The target was a bacterial NADPH-dependent FMN reductase-like domain-containing protein.

Target sequence: MTLKLQTIICSTRPGRVGPSIAKWFNEFANADGRFESELVDLAEFELPIYNEPNHPRLQKYEHDHTKAWSKSVDAADAYVYVIPEYNYCPPPSFTNALDYVYTEWNYKPCGFVSYGGVSGGLRSAQLAKQLVTTLKMMPMMEGVMVQMPWNLLDENKVFQASEHHEGSGKAMLEELEKWARALQSIRGKG

Starting minibinder sequence: GKLHFNKEVKEELKKLYEVLKKPGATREEIRAKFDEFMKEVEKQIGKKLSDEVLDEMFDIMLVQKRQDPNITFKALREFMENMAEGVKYMENYQ

Predicted structure:
């Protein structure tokens, strides 16, 4: 049974570098072969600041943007969030996307490809791990830190991963697979 | 601009790497080698780093090692070169 991974671009601002990093990781994950990975761009869902009247656990969604997001999230067995560090924190778009749905996240593992300055987005990833546990998710200890990504783009603005990015990515995918398979049984028919 | 460690820095990094790979090495043992390595980094970049920056760099290094337990010397060097370049210029921006 092929596990479905989503590599999610969590930044939405114009000029973001996240898509290039996420494109790399999505291709890396597919070449690794543990998962079938789909690149998901959060910006394409055009989620406004949270505007559902009902608690998401009820799954009584009023808006088409919520229904589209719910369908996308529900389809995956695991997630890798490609996440910047904005003022120590995840971007508001990430928090917003987490808020929109609930059951669709439950009992699924996730990992982080974080990026930023010297810390490689570490602080953002650490805070995001705290958030996802409230959704009954399992965040991986393993993850990828991308320091100063502007120094790692080629002349076509394509992200060029180094050996340490690939090593960390492999370690994360190995652990993510173990948890994804274990947690499928918890999701009922799963 | 990309920073490449000189011979003296690489020699100290090899000693740090050996301690990082040693089963059962304590945080204190690793920190001692990290401090020796960073003295050579400071010489190369021409900048004395604050205790707060050194503490953060140490913690970031340990996280990278935890995230890739089988990290090669080349991969660790690249990671540390990127971090040293970052701190060289961050204090200049206030």
């Amino acid at each position: 049974m092929t596990l479905k991974l989503q590599t999610i671009i969590c930044s939405t601002r114009p000029g973001r570098v996240g898509p290039s990093i996420a494109k790399w990781f999505n291709e890396f994950a597919n070449a690794d072969g543990r998962f079938e990975s789909e690149l998901v761009d959060l910006a394409e869902f055009e989620l406004p600041i949270y505007n559902e009247p009902n608690h998401p656990r009820l799954q009584k969604y009023e808006h088409d943007h919520t229904k589209a997001w719910s369908k996308s999230v529900d389809a995956a067995d695991a997630y890798v969030y490609v996440i910047p560090e904005y003022n120590y924190c995840p971007p508001p778009s990430f928090t917003n996307a987490l808020d929109y749905v609930y059951t669709e996240w439950n009992y699924k593992p996730c990992g982080f490809v974080s990026y930023g300055g010297v810390s490689g987005g570490l602080r953002s990833a650490q805070l995001a791990k705290q958030l996802v546990t409230t959704l009954k998710m399992m965040p991986m200890m393993e993850g990828v830190m991308v320091q100063m990504p502007w120094n790692l783009l080629d002349e076509n603005k394509v992200f060029q991963a180094s050996e340490h990015h690939e090593g960390s990515g492999k370690a994360m995918l190995e652990e993510l697979e173990k948890w994804a398979r274990a947690l499928q049984s918890i999701r009922g028919k799963g | 601009g990309k920073l490449h460690f000189n011979k003296e820095v690489k020699e100290e990094l090899k000693k740090l790497y050996e301690v990082l790979k040693k089963p059962g090495a304590t945080r204190e043992e690793i920190r001692a080698k990290f401090d020796e390595f960073m003295k050579e980094v400071e010489k190369q970049i021409g900048k004395k780093l604050s205790d707060e920056v050194l503490d953060e760099m140490f913690d970031i290094m340990l996280v990278q090692k935890r995230q890739d337990p089988n990290i090669t010397f080349k991969a660790l060097r690249e990671f540390m070169e990127n971090m040293a370049e970052g701190v060289k210029y961050m204090e200049n921006y206030q």

All structures and effects on binding described here were computed, and none was measured at the bench.

The first mutant, I60M with G86F, was predicted to bind far worse than the start. Binder I60 had rested against target V118 and S119, while G86 had grazed target V118 and M148. The mutant could not be placed reliably on the target, so its contacts were unknown. Crowding by the new ring was one possibility, but neither swap was tested alone.

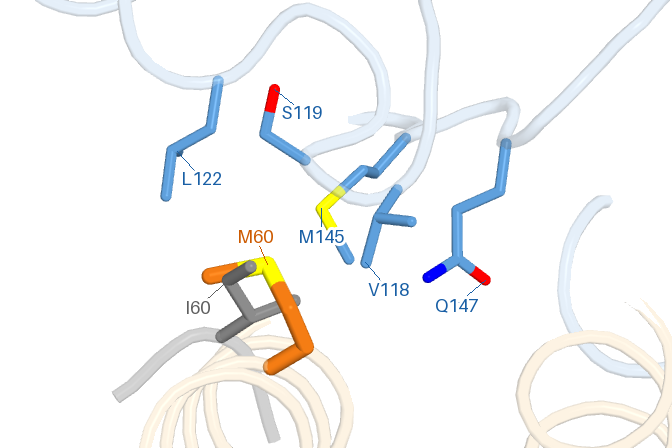
I60M near target V118, S119 and L122, with the old side chain in gray, the new one in orange and target residues in blue. Throughout, dashed lines are the polar contacts of just the one model drawn; a bond that most other predictions lack is treated as absent in the text.

D68Y with M90E greatly outperformed the start in silico. Binder D68, in a loop, had lain against target G167 and S168; tyrosine kept both contacts and also reached target H164. Position 90 gave up a faint contact with target V118. Elsewhere, binder I60 gained target L122 and binder Q67 gained target M145, although Q64 lost its hydrogen bond to target S168. The broader aromatic surface plausibly helped, but the credit belonged to the pair, and this mutant became the running best.

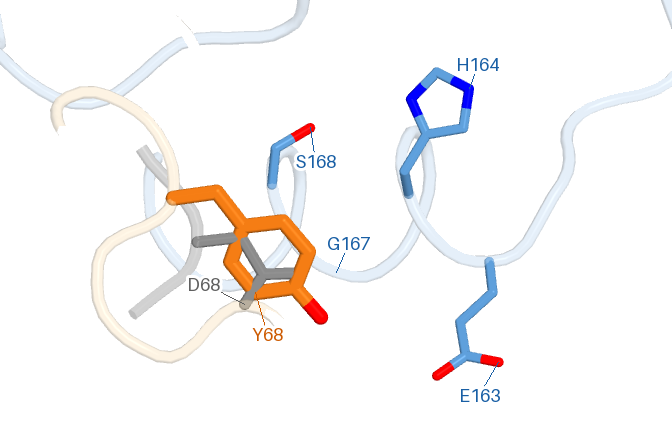
D68Y beside target H164, G167 and S168.

Adding Q67L and E78N to the running best was predicted to weaken binding. Leucine stayed against target G143 and M145 but could not reproduce glutamine's hydrogen bond to the G143 backbone. The shorter N78 lost the hydrogen bonds to target S162 and the backbone of E163 and H164. Losing these polar anchors probably outweighed any relief from removing a negative charge near target E163.

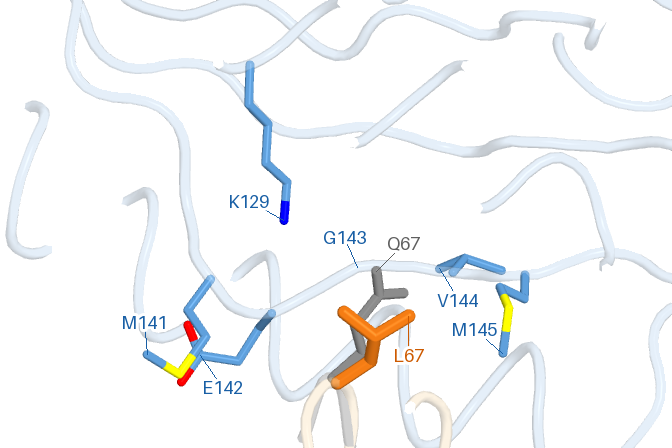
Q67L among target E142, G143 and M145.

The combination of N82D and V87Y was predicted to be neutral and was not kept. Aspartate preserved the hydrogen bond from binder position 82 to target H164. Tyrosine made fuller contact with target V118 than valine had, but binder M83 lost its contact there, suggesting an even trade.

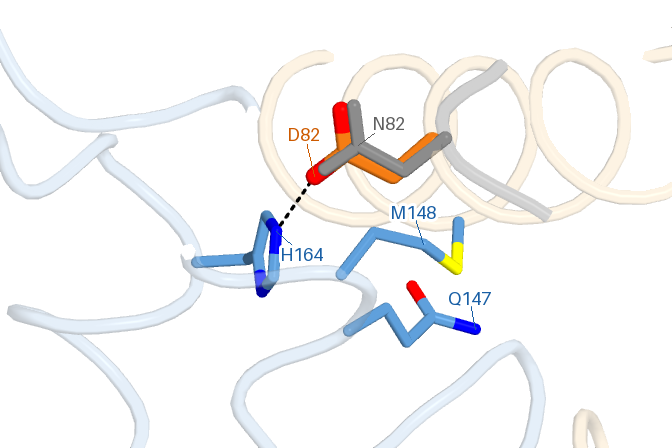
N82D near target Q147, M148 and H164.

N82H alone was predicted to be harmless. Histidine retained the hydrogen bond to target H164 and added packing against target Q147, L152 and H164, while binder E78 lost its bond to the H164 backbone. Touching more of the target brought no net gain, and the running best stood.

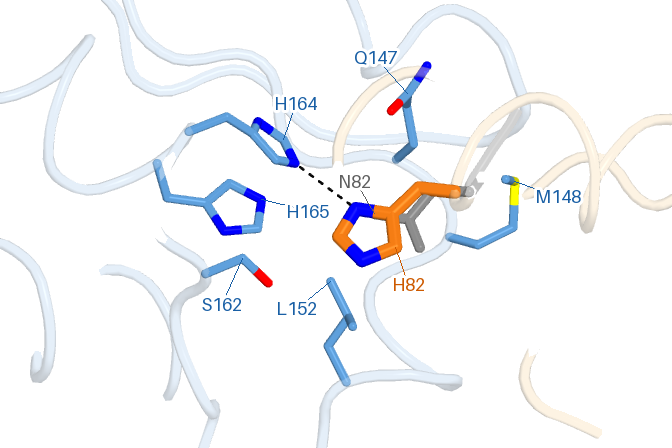
N82H with target Q147, L152 and H164.

The mutant carrying V53L and E91D underperformed badly in silico. Neither side chain at binder position 53 engaged the target consistently, and D91 only brushed target G117 and V118. Elsewhere, binder Q67 and E78 lost their hydrogen bonds to the backbone of target G143 and H164, respectively. The damage may have been indirect, since the swapped residues' own contacts did not explain it.

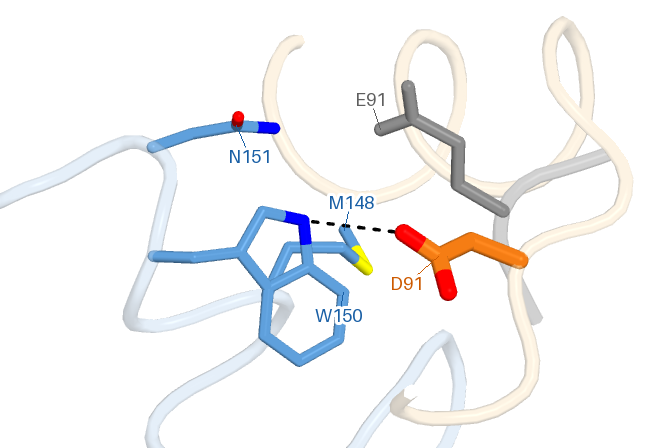
E91D with target M148, W150 and N151.

Together, E56N and F79N were predicted to be strongly deleterious. Binder E56 had formed a salt bridge with target R123, which uncharged asparagine could not maintain. The F79 ring had nestled against target M145, Q147 and H164, which the small, polar N79 hardly reached. Either loss, of charge pairing or of aromatic packing, could have been costly.

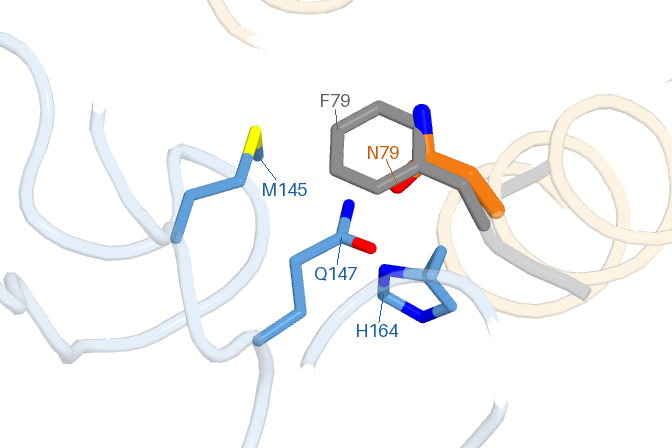
F79N facing target M145, Q147 and H164.

Predicted binding was essentially unchanged by E91N with N92W. Both binder loop positions had been free of lasting target contacts. Now N91 met target W150 and formed a main-chain hydrogen bond with target V118, against which W92 also settled. These contacts near the binder's end apparently added little, and the swaps were dropped.

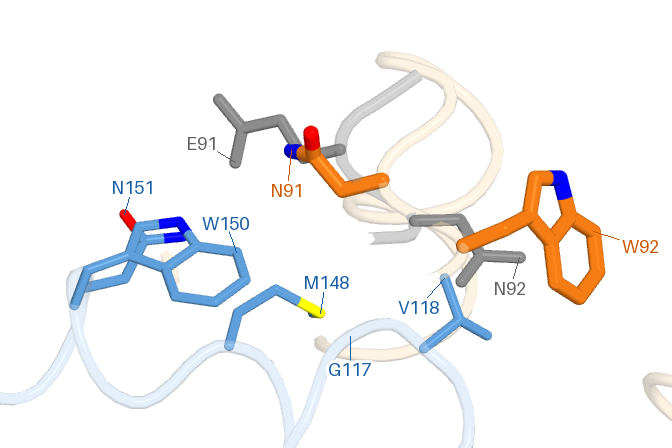
E91N and N92W near target V118 and W150.

With A75Y and G86Y, the design was predicted to bind much worse. The small binder A75 had fitted against target E163 and H164; tyrosine kept only H164, while Y86 leaned on target V118. The binder shifted on the target, and its V63 and Q67 both lost target M145. This suggested too little room for one or both rings along helix 4.

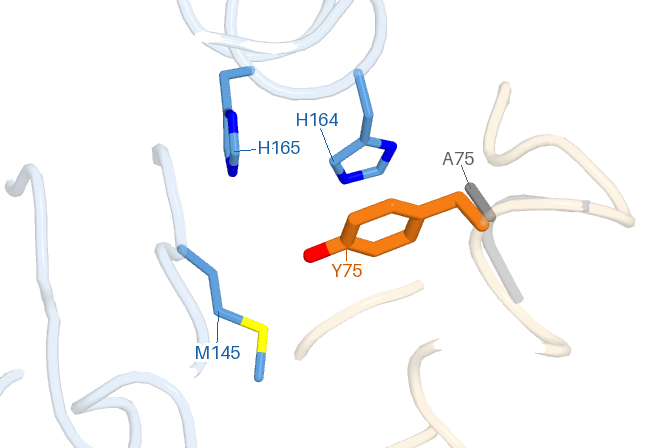
A75Y near target M145, H164 and H165, with the old binder laid onto the new pose.

I60Y paired with Q64E was predicted to be harmful. Tyrosine kept isoleucine's contacts with target V118, S119 and L122 and added M145, and binder E64 gained a hydrogen bond to target H164. However, the salt bridge between binder E56 and target R123 disappeared. The local gains may have come at the expense of a more valuable interaction nearby.

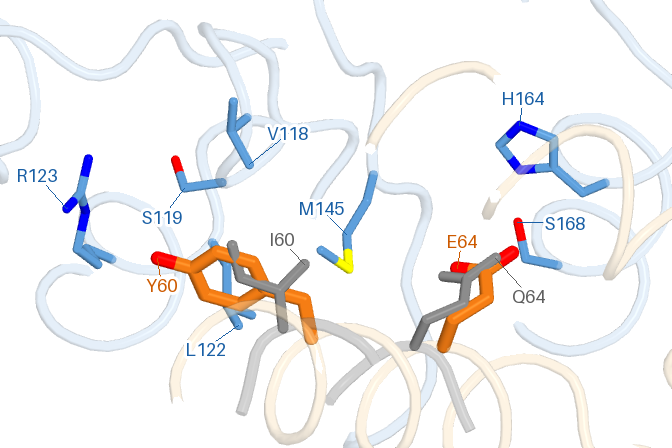
I60Y and Q64E with target V118, L122, R123, M145 and H164.

The swaps R66N and N92V performed on a par with the running best in silico and were not retained. Shortening binder R66 left only a glancing contact with target M141, and position 92 remained disengaged. The arginine's packing therefore seemed dispensable.

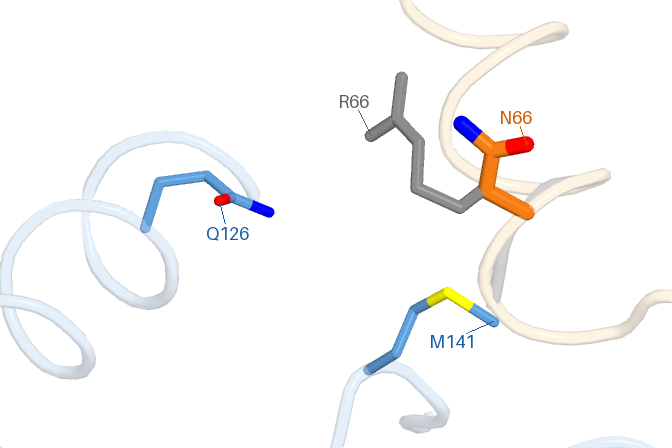
R66N beside target Q126 and M141.

Introducing two leucines, E56L and E78L, was predicted to weaken binding. Binder position 56 again lost its salt bridge to target R123, and position 78 its hydrogen bonds to target S162, E163 and H164. A hydrocarbon side chain could supply neither interaction, and neither leucine found substantial packing in return.

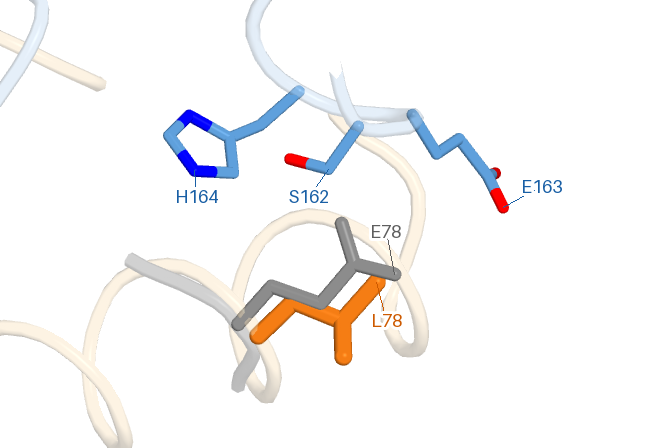
E78L next to target S162, E163 and H164.

Q64D on its own was predicted to strengthen binding, and it joined the running best. Binder Q64 had only skimmed target M145 and H164, whereas aspartate sat against both and hydrogen-bonded to H164. Binder E78 also gained packing against target E163. A short acidic side chain seemed to suit this spot. Glutamate had bonded to the same histidine in a mutant that underperformed, but the accompanying I60Y prevented a clean comparison.

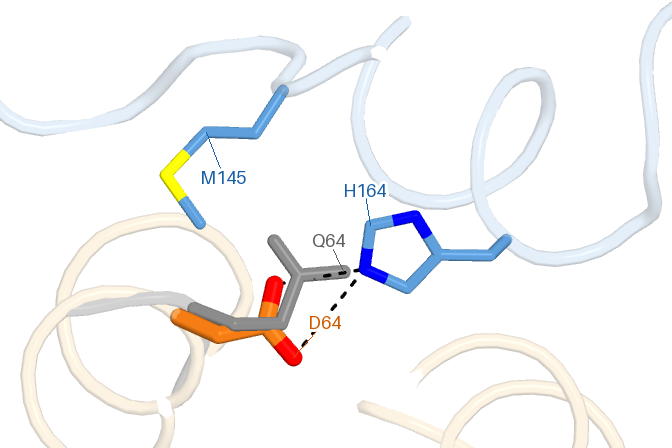
Q64D beside target M145 and H164.

The swap H4Y was predicted to be neutral and was left out. Neither histidine nor tyrosine at this binder loop position held any lasting contact with the target, consistent with a site outside the interface.

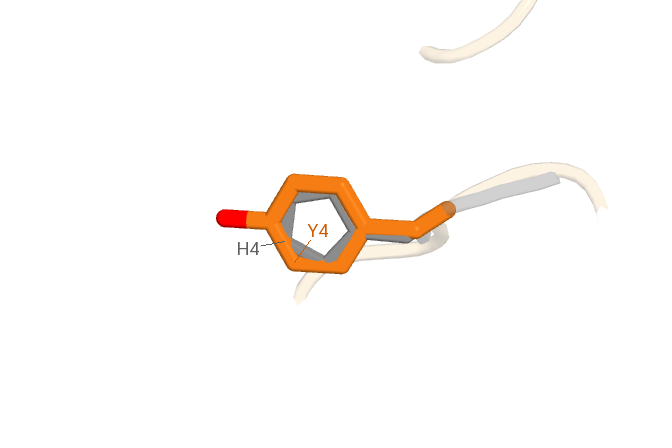
H4Y, with no target residue near enough to be drawn.

Two swaps to alanine, E85A and V87A, were predicted to be beneficial, and both entered the running best. Binder A85 came lightly against target M148 and N151, while A87 retained just a trace of valine's contact with target V118. The backbone of binder G1 gained a hydrogen bond to target N151, although I60 and Q67 lost packing against target L122 and G143, respectively. Smaller, helix-favoring side chains may have let the binder settle differently, but the contacts gave no clear cause.

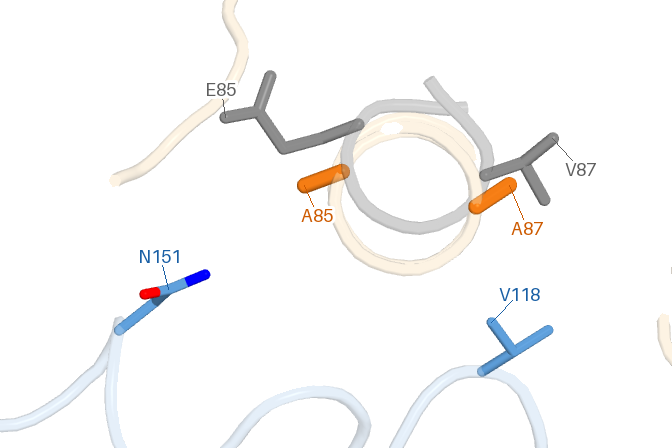
E85A and V87A with target V118 and N151.

M83V was predicted to be very harmful. Binder M83 had reached target V118, whereas valine met target Q147 instead, and binder N82 lost its own contact with Q147. New contacts from binder E91 and Y93 to target W150 did not compensate. Methionine's length and flexibility probably mattered, and branched valine may also have suited the helix less well.

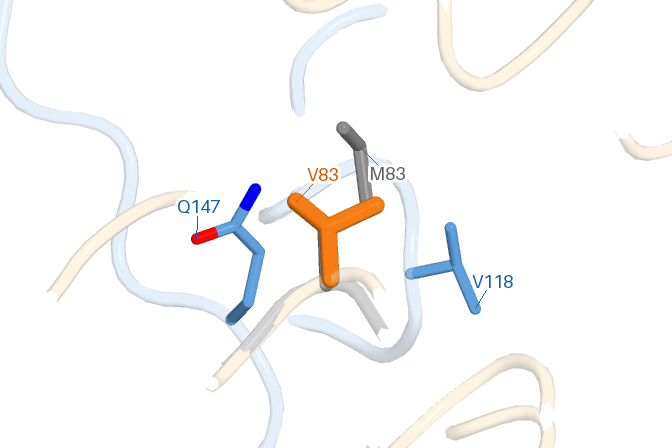
M83V with target V118 and Q147.

The N82I mutant underperformed the running best in silico. Both side chains lay against target Q147, but the bond from binder G1 to target N151 vanished, as did the contacts of binder I60 with target V118 and binder D64 with target M145, despite gains elsewhere. Since aspartate and histidine had been tolerated in an earlier background, position 82 seemed to prefer a polar residue.

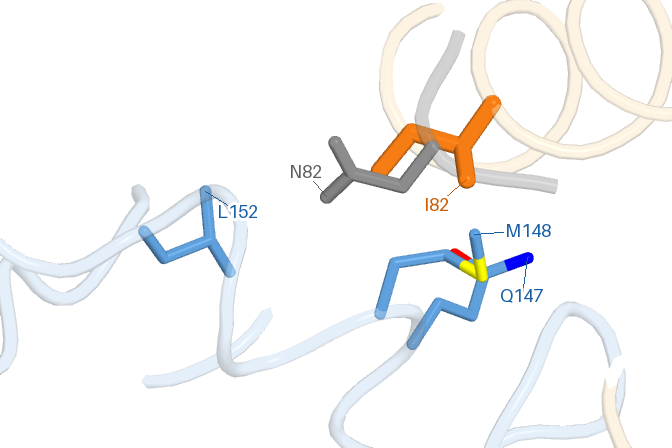
N82I near target Q147, M148 and L152.

The overall best design carried Q64D, D68Y, E85A, V87A and M90E, and was predicted to bind far better than the start, with a confidently modelled interface.

Final sequence: GKLHFNKEVKEELKKLYEVLKKPGATREEIRAKFDEFMKEVEKQIGKKLSDEVLDEMFDIMLVDKRQYPNITFKALREFMENMAAGAKYEENYQ

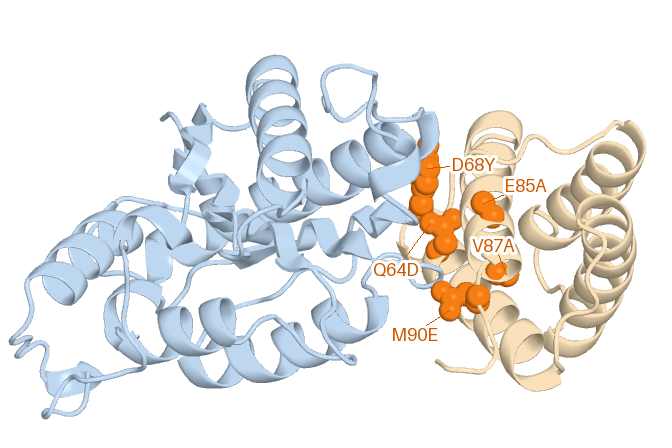
The whole final complex, with the target in pale blue, the binder in pale orange and side chains that differ from the start as orange spheres.

Against this target, the predictions favored an interface carried by binder helices 3 and 4 and the loop between them. Its hydrophobic part placed binder I60 and a long M83 against target V118, V63 against target L122, and aromatic F79 against target M145, Q147 and H164. Around target H164, they favored a short, hydrogen-bonding acid at binder position 64 and a tyrosine at 68. Polar anchors completed the interface: binder E56 and K74 formed salt bridges with target R123 and E163, respectively, while binder Q67 and E78 hydrogen-bonded to the target backbone. Single swaps supported D64, M83 and a polar residue at 82; the other preferences rested on paired swaps or modelled contacts alone.

The predictions also favored small residues at binder positions 75 and 86, and alanines at 85 and 87 taken together. They argued against aromatic bulk at 75 and 86, against replacing the polar anchors with leucine or asparagine, and against counting on extra contacts from the binder's tail to improve binding.